The target was a KTSC domain-containing protein from Bacteroidota, possibly a single domain of it: MKRIIEYRKLFNVTREANLADLKKVYRNLVKEWHPDKFQDGDPKKEEAELKSQEIIEAYSFLVSISPETHALTKDEYTEVINTEMIEDFQYKGMALKITFQNGNVYEYFNVQPSVYNKMRSTPTLERFARRHILSSYTFRKVMNTKGDN

The starting antibody Fv, numbered sequentially along each chain, was: VH: EVQLQESGPSLVKPSQTLSLTCSVTGDYIKRRRSSWIRKFPGNKLEYMGYIRASGGTYYHPSLKSRISITRDTSKNQYYLQLNSVTTEDTATYYCARSGGAYWGQGTSVTVSS VL: DIVLTQSPATLSVTPGDSVSLSCRASQSIDNYLHWYQQKSHESPRLLIKYASTLLSGIPSRFSGSGSGTDFTLSINSVETEDFGMYFCQQAFSRPFTFGGGTKLEIK

Predicted complex (target, then binder):
Amino acid sequence: MKRIIEYRKLFNVTREANLADLKKVYRNLVKEWHPDKFQDGDPKKEEAELKSQEIIEAYSFLVSISPETHALTKDEYTEVINTEMIEDFQYKGMALKITFQNGNVYEYFNVQPSVYNKMRSTPTLERFARRHILSSYTFRKVMNTKGDN
Amino acid sequence: EVQLQESGPSLVKPSQTLSLTCSVTGDYIKRRRSSWIRKFPGNKLEYMGYIRASGGTYYHPSLKSRISITRDTSKNQYYLQLNSVTTEDTATYYCARSGGAYWGQGTSVTVSS
Amino acid sequence: DIVLTQSPATLSVTPGDSVSLSCRASQSIDNYLHWYQQKSHESPRLLIKYASTLLSGIPSRFSGSGSGTDFTLSINSVETEDFGMYFCQQAFSRPFTFGGGTKLEIK
């Protein structure tokens, strides 16, 4: 939740921004904060480098949760949620991370603790998730490069 | 190639604790769930429970008061502990992973005086 | 718990026959049904997952069908290495449960 709000504020966009809108804002922010505008040793260059990293991270994140990205990946997502068993799940800070047996990982935002507690206790885990989680929250596919253990 | 191997005692006395080890090679146990399944005399199979990659556990409700599944990721081993055994716990015990794609050879455990 | 009823308990056939093994669930389990083969002194071997998905390395003479409550494992032209026990297992609801098995034996 905080990441979504923070990144949308940085990009000055609402949830209605499409991928073209995000790309346009991204290009303008990268141009505005490009470290090459400043000489080495200038305090503004260090600030620009930190800001550029934040802009890149925000862009990647906002693209990943975009409805347009979900539409482009709908067939893959639909197959996974209807056919794959859940391998594992983790809950932290109102974010629920679900790992499916094919290796795909998705992160769901603003999931209430009561929903997570029911998820932990249900005998029909995959059906529960399909009914109450997998189509009910802002989410992203996690591109696993960090080692999730 | 993924390989699983059970080890532990073949004979346990009633009221004691059954402790088994599954040693895993060719894959990391921290990446996928790890299960215990047993086969009773008469060919009845029971899914006892599992430990997930995150460390969370699931146990069969009839065993929940006396079962523990744990792991040591540095040794790439996971464990079954079954407390207060009776003769009804006599079975072949299997470790299994990847949704049943990989099984150990099984270890026969008899609970008897 | 979901009960899986396998029939017949024993099926005696001659190599080359085609056979069907039945698994019936006490309630709908969608397609969350797996088939295992277990030969004497061996561990179970997963043949089919999700009712109809054949695992890599399993001969194409094996197939699975069904959804809901009624499931079938079919073997087209049984071979001598196919004799043994066959179990179904549901993965719809915890606890996961197994059927009682069908013994496929030589006539």

All structures and mutational effects were determined by computation, not by experiment.

## Trial 1: VH 32 and VL 92

Asparagine in place of VH Arg32, with tyrosine in place of VL Phe92, was evaluated for binding, and the prediction was strongly unfavorable. In the starting design, Arg32 of CDR-H1 hydrogen-bonded to the backbone of target Gln101, while Phe92 of CDR-L3 lay against Thr124 and Arg127. The variant could not be placed reliably on the target, and neither mutation could be singled out.

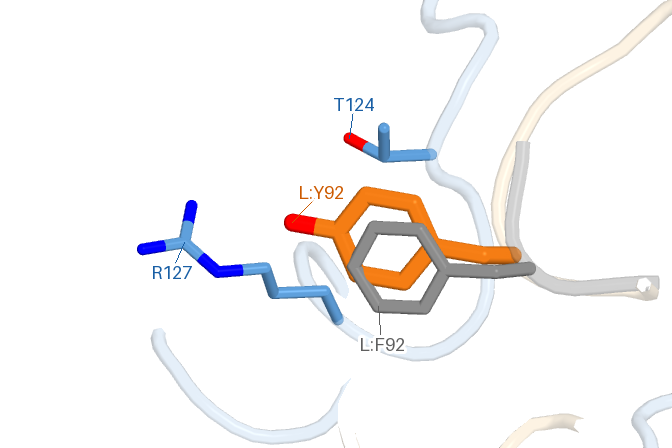
Tyrosine in place of VL Phe92 near Thr124 and Arg127, with the old side chain gray, the new one orange and target residues blue. Only one of the repeated predictions is pictured each time, with dashes for its possible hydrogen bonds; the discussion ignores those that don't recur across predictions.

## Trial 2: VH 33, VL 32 and VL 50

The predicted outcome for tryptophan in place of VH Arg33, glycine in place of VL Tyr32 and serine in place of VL Tyr50 was a wash. Tryptophan gave up arginine's hydrogen bonds to the target backbone at Ile86 and Glu87, but rested on Glu87 and kept the main-chain bond to it. The tyrosines' contacts with target Met85 and Arg130 disappeared. New interactions, including a salt bridge from VL Lys49 to target Glu84, may have compensated.

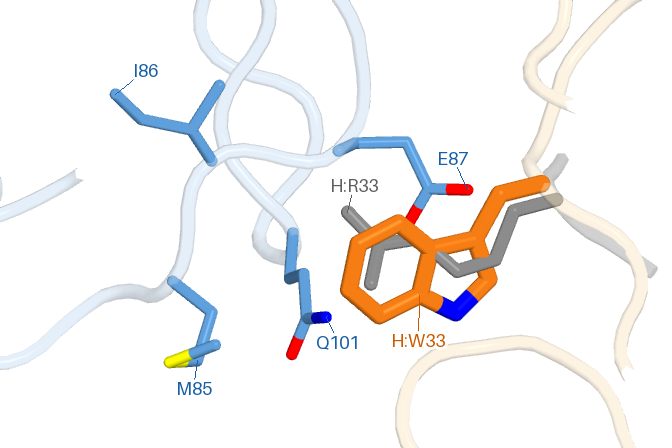
Tryptophan in place of VH Arg33, with target Met85, Ile86, Glu87 and Gln101.

## Trial 3: VH 31 and VL 93

With methionine in place of VH Arg31 and aspartate in place of VL Ser93, predicted binding deteriorated sharply. No dependable complex emerged. Arg31 had only grazed target Asn149, and Ser93 target Pro123 and Thr124, so the contacts did not explain the loss.

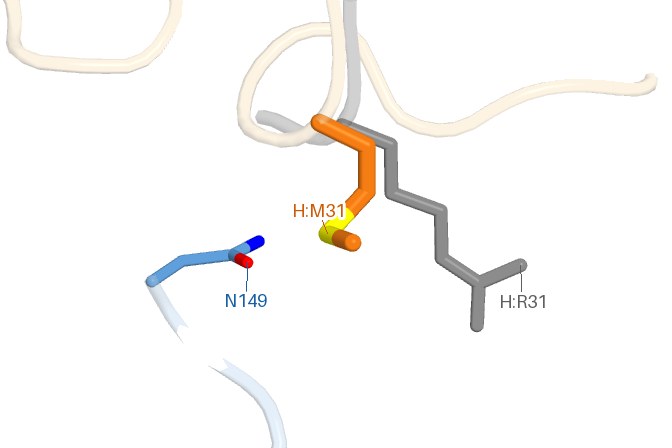
Methionine in place of VH Arg31 near target Asn149, laid onto the earlier design's pose.

## Trial 4: VH 54

Valine in place of VH Ser54 was predicted to be strongly unfavorable. This CDR-H2 serine hydrogen-bonded through both backbone and hydroxyl to Asp88, on a target strand, and touched Gln90. The valine variant found no convincing binding position. A branched hydrocarbon probably fitted poorly where a small hydroxyl had met a carboxylate.

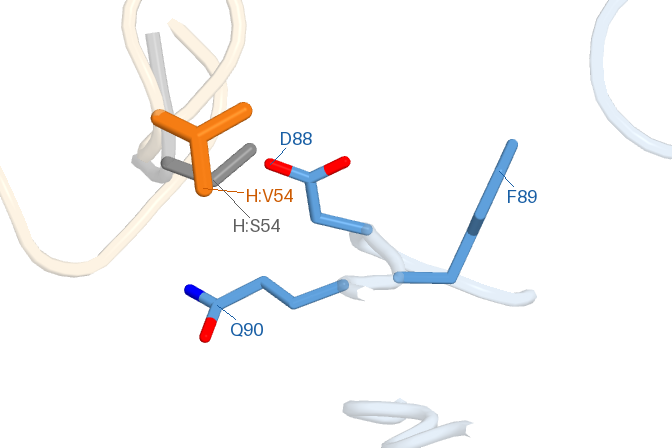
Valine in place of VH Ser54, with target Asp88, Phe89 and Gln90.

## Trial 5: VH 54 and VL 32

For asparagine in place of VH Ser54 and methionine in place of VL Tyr32, the computed outcome was a large loss. Again the complex could not be modelled reliably. Asparagine can donate hydrogen bonds but may have been too long beside target Asp88, while methionine lacked the hydroxyl that had reached Arg130. Their effects were not separated.

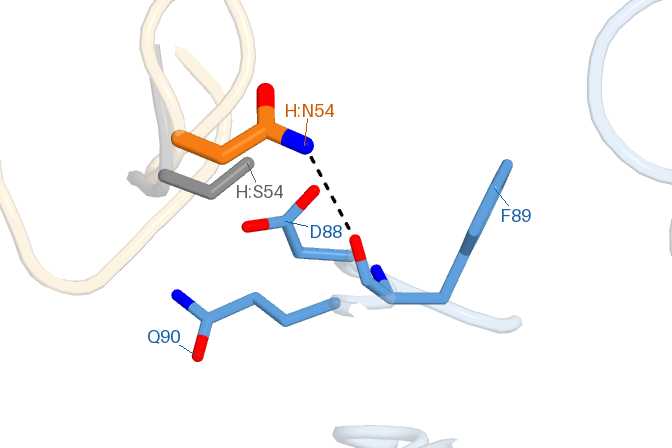
Asparagine in place of VH Ser54, with target Asp88, Phe89 and Gln90.

## Trial 6: VH 52

With glutamine in place of VH Arg52, predicted binding deteriorated. Arginine had formed a salt bridge with target Asp88 and lain against both it and Phe89. Glutamine hydrogen-bonded to Asp88, as the backbone of VH Ala53 now did, but no longer reached Phe89. The shorter side chain's loss of that aromatic contact may have mattered, possibly along with the charge.

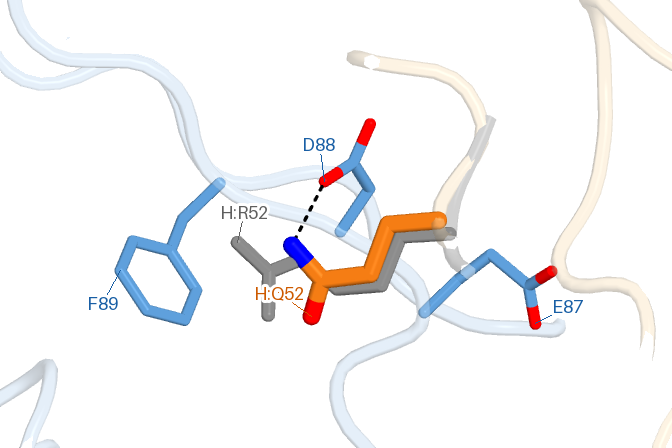
Glutamine in place of VH Arg52, with target Glu87, Asp88 and Phe89.

## Trial 7: VH 33, VL 50 and VL 92

Tyrosine in place of VH Arg33, with asparagine in place of both VL Tyr50 and VL Phe92, drew an unfavorable prediction. Tyr33 behaved like the earlier tryptophan, resting on target Glu87 and keeping the main-chain bond. Asn50 lost hold of target Met85, and Asn92 merely brushed the surface around Thr124 and Arg127. Reduced packing by VL was a plausible cause.

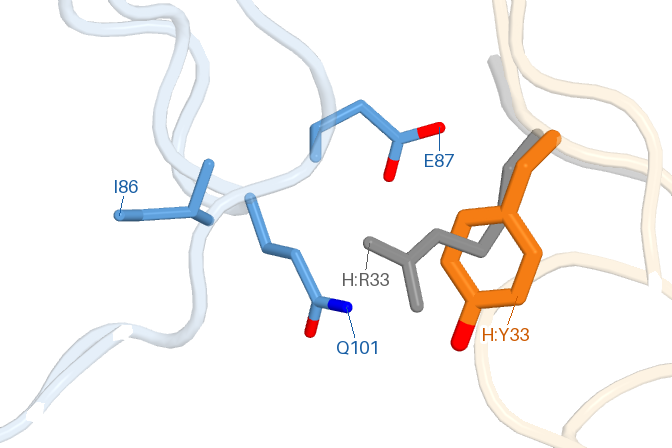
Tyrosine in place of VH Arg33, with target Ile86, Glu87 and Gln101.

## Trial 8: VL 30

The predicted outcome for glutamate in place of VL Asp30 was a gain, and the variant became the incumbent. Both acids, in CDR-L1, formed a salt bridge with Arg130 on a target helix, so the contacts alone did not explain the difference. The extra methylene may have let the carboxylate approach more comfortably.

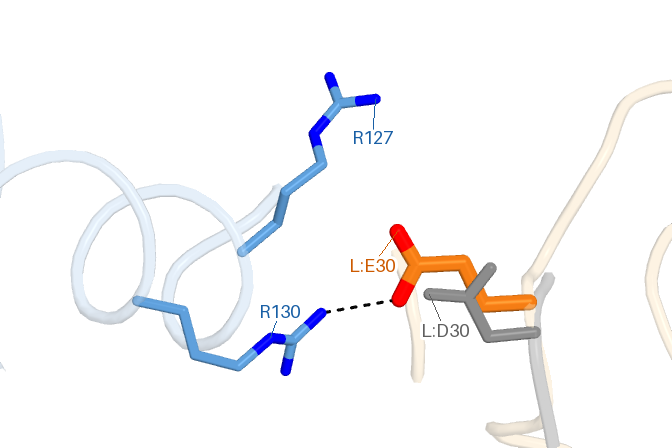
Glutamate in place of VL Asp30, with target Arg127 and Arg130.

## Trial 9: VL 92

With glutamate in place of VL Phe92, predicted binding fell far below the incumbent's. No reliable complex was obtained. An acid might seem a natural partner for target Arg127, but phenylalanine had packed against that residue and Thr124. Arginine offers a hydrocarbon stem as well as a charge, and this position apparently called for nonpolar contact.

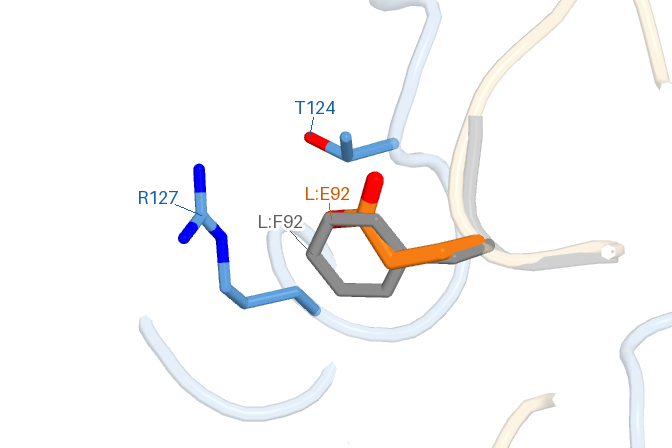
Glutamate in place of VL Phe92 near target Thr124 and Arg127, laid onto the earlier design's pose.

## Trial 10: VH 99 and VH 101

Phenylalanine in place of VH Gly99, with leucine in place of VH Ala101, was predicted to be favorable, and both mutations entered the incumbent. These CDR-H3 positions had scarcely engaged the target. Phe99 now packed on target Met85 and Ile86, Leu101 grazed Gln101, and neighboring VH Ser98 gained hydrogen bonds to Glu87 and Gln101. VL Tyr32 left Met85, and VL Glu30 exchanged its Arg130 salt bridge for contact with Arg127. Covering the hydrophobic loop residues probably helped, although neither mutation was tested alone.

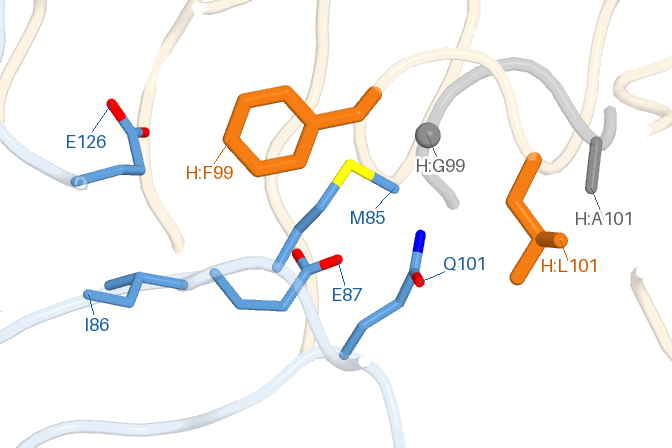
Phenylalanine and leucine in place of VH Gly99 and Ala101, with target Met85, Ile86, Glu87, Gln101 and Glu126.

## Trial 11: VH 32, VH 52 and VL 93

The computed outcome for leucine in place of VH Arg32, lysine in place of VH Arg52 and glycine in place of VL Ser93 was a large loss. Leucine touched target Glu87 but could not hydrogen-bond to Gln101. Lysine kept the positive charge yet lost both the Asp88 salt bridge and the Phe89 contact. Glycine remained peripheral, though adjacent VL Arg94 lost a hydrogen bond to target Pro123. Any of these changes could have contributed.

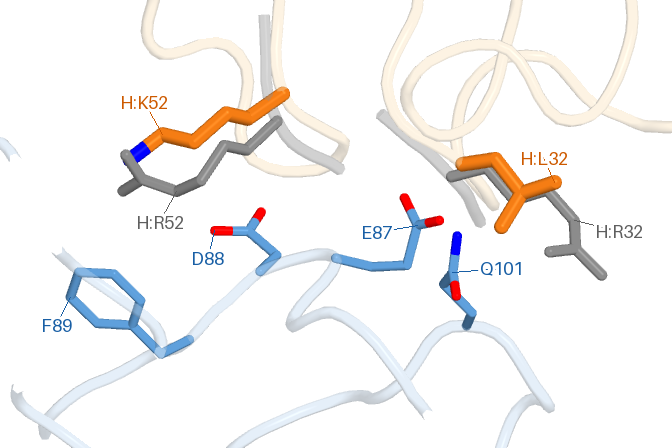
Lysine and leucine in place of VH Arg52 and Arg32, with target Glu87, Asp88, Phe89 and Gln101.

## Trial 12: VH 33, VH 53 and VH 56

With alanine in place of VH Arg33, proline in place of VH Ala53 and isoleucine in place of VH Gly56, predicted binding improved, giving a new incumbent. Ala33 kept the main-chain bond to target Glu87, Pro53 rested on Asp88 as alanine had, and Ile56 added packing on Phe89. VH Arg52 gave up its Asp88 salt bridge and took over the bonds to the backbone of Ile86 and Glu87, perhaps using room vacated by Arg33. This rearrangement and the added packing may together have outweighed the loss of VH Phe99's contact with Ile86.

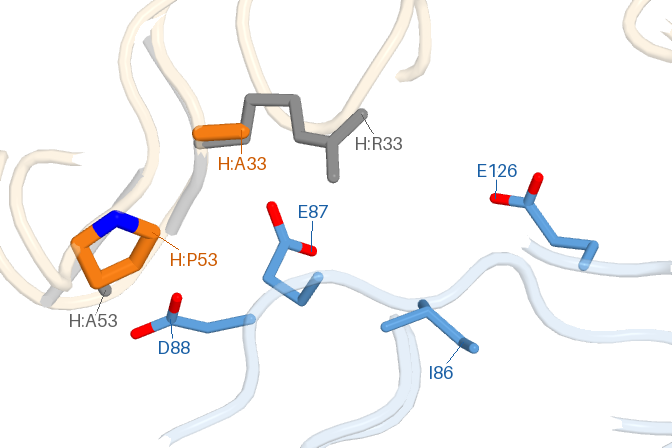
Alanine and proline in place of VH Arg33 and Ala53, with target Ile86, Glu87, Asp88 and Glu126.

## Trial 13: VH 98 and VL 94

Asparagine in place of VH Ser98, with lysine in place of VL Arg94, was predicted to be neutral, and the incumbent stood. Asparagine traded a hydrogen bond to target Glu87 for packing, and VH Arg32 lost a salt bridge there. Lysine held target Pro123 as before but lost the salt bridge to Glu126. New contacts from VL Tyr50 to Glu126 and VL His34 to Met85 may have offset these losses.

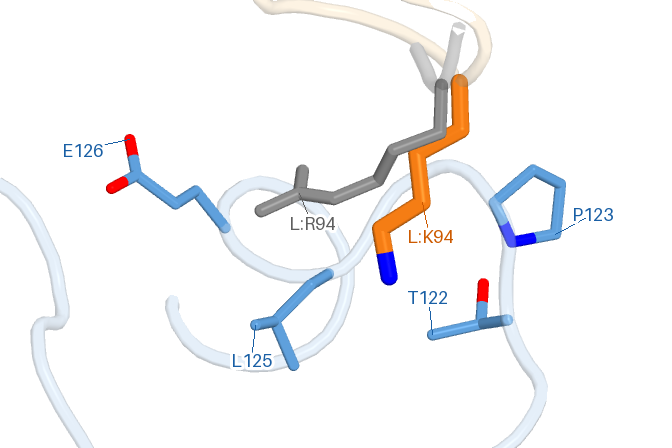
Lysine in place of VL Arg94, with target Thr122, Pro123, Leu125 and Glu126.

## Trial 14: VH 52, VL 32 and VL 92

For tyrosine in place of VH Arg52, phenylalanine in place of VL Tyr32 and leucine in place of VL Phe92, the predicted outcome was a wash, and none was retained. Tyr52 lost arginine's bonds to the target backbone but covered Glu87, Asp88 and Phe89. Phe32 lay against target Glu126, Arg127 and Arg130 without tyrosine's hydrogen bonds, and Leu92 still packed on Thr124 and Arg127. Preserved packing, with new hydrogen bonds elsewhere, probably cushioned the changes.

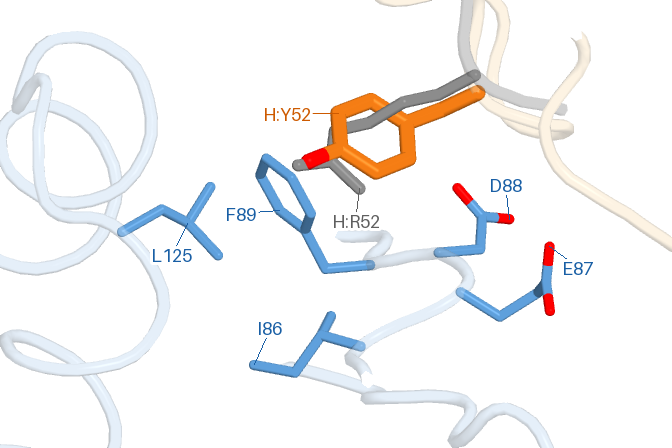
Tyrosine in place of VH Arg52, with target Ile86, Glu87, Asp88, Phe89 and Leu125.

## What the predictions favored

The best design came from trial 12 and was predicted to bind far better than the start. It carried VH Ala33, Pro53, Ile56, Phe99 and Leu101, with VL Glu30: VH: EVQLQESGPSLVKPSQTLSLTCSVTGDYIKRRASSWIRKFPGNKLEYMGYIRPSGITYYHPSLKSRISITRDTSKNQYYLQLNSVTTEDTATYYCARSFGLYWGQGTSVTVSS VL: DIVLTQSPATLSVTPGDSVSLSCRASQSIENYLHWYQQKSHESPRLLIKYASTLLSGIPSRFSGSGSGTDFTLSINSVETEDFGMYFCQQAFSRPFTFGGGTKLEIK

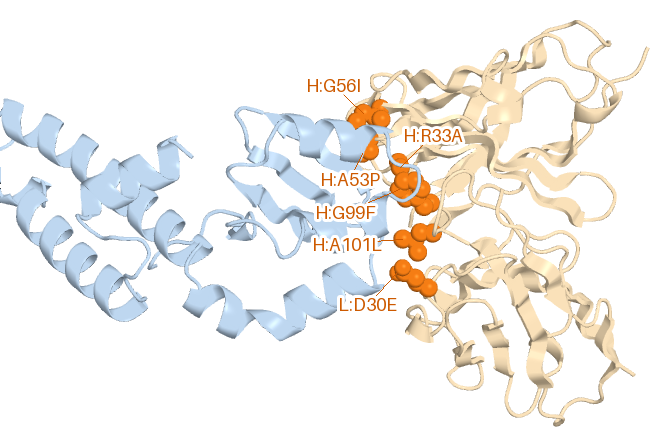
The final complex, with the target pale blue, the binder pale orange and side chains differing from the start as orange spheres.

Along the target's loop and strand from Met85 to Phe89, the predictions favored hydrogen bonds flanked by hydrophobic cover. VH Ser54 supplied a small hydroxyl for Asp88, and VH 52 needed a side chain reaching Phe89, either arginine or, alongside other mutations, tyrosine. VH 33 could be small because its main chain held Glu87, which VH Arg32 and Ser98 also engaged while bonding to Gln101. VH Ile56 covered Phe89, and VH Phe99 joined VL Tyr50 and Phe96 around Met85.

From target Pro123 to Arg130, the predictions favored glutamate at VL 30, finally paired with Arg127, and a nonpolar side chain such as phenylalanine or leucine at VL 92. An aromatic ring at VL 32 lay along the helix, while VL 94 held Pro123 partly through its backbone.

The clearest things to avoid were valine at VH 54, glutamine at VH 52 and glutamate at VL 92, each predicted to weaken binding on its own. Both variants replacing VH Arg32 also fared much worse, although other mutations accompanied them.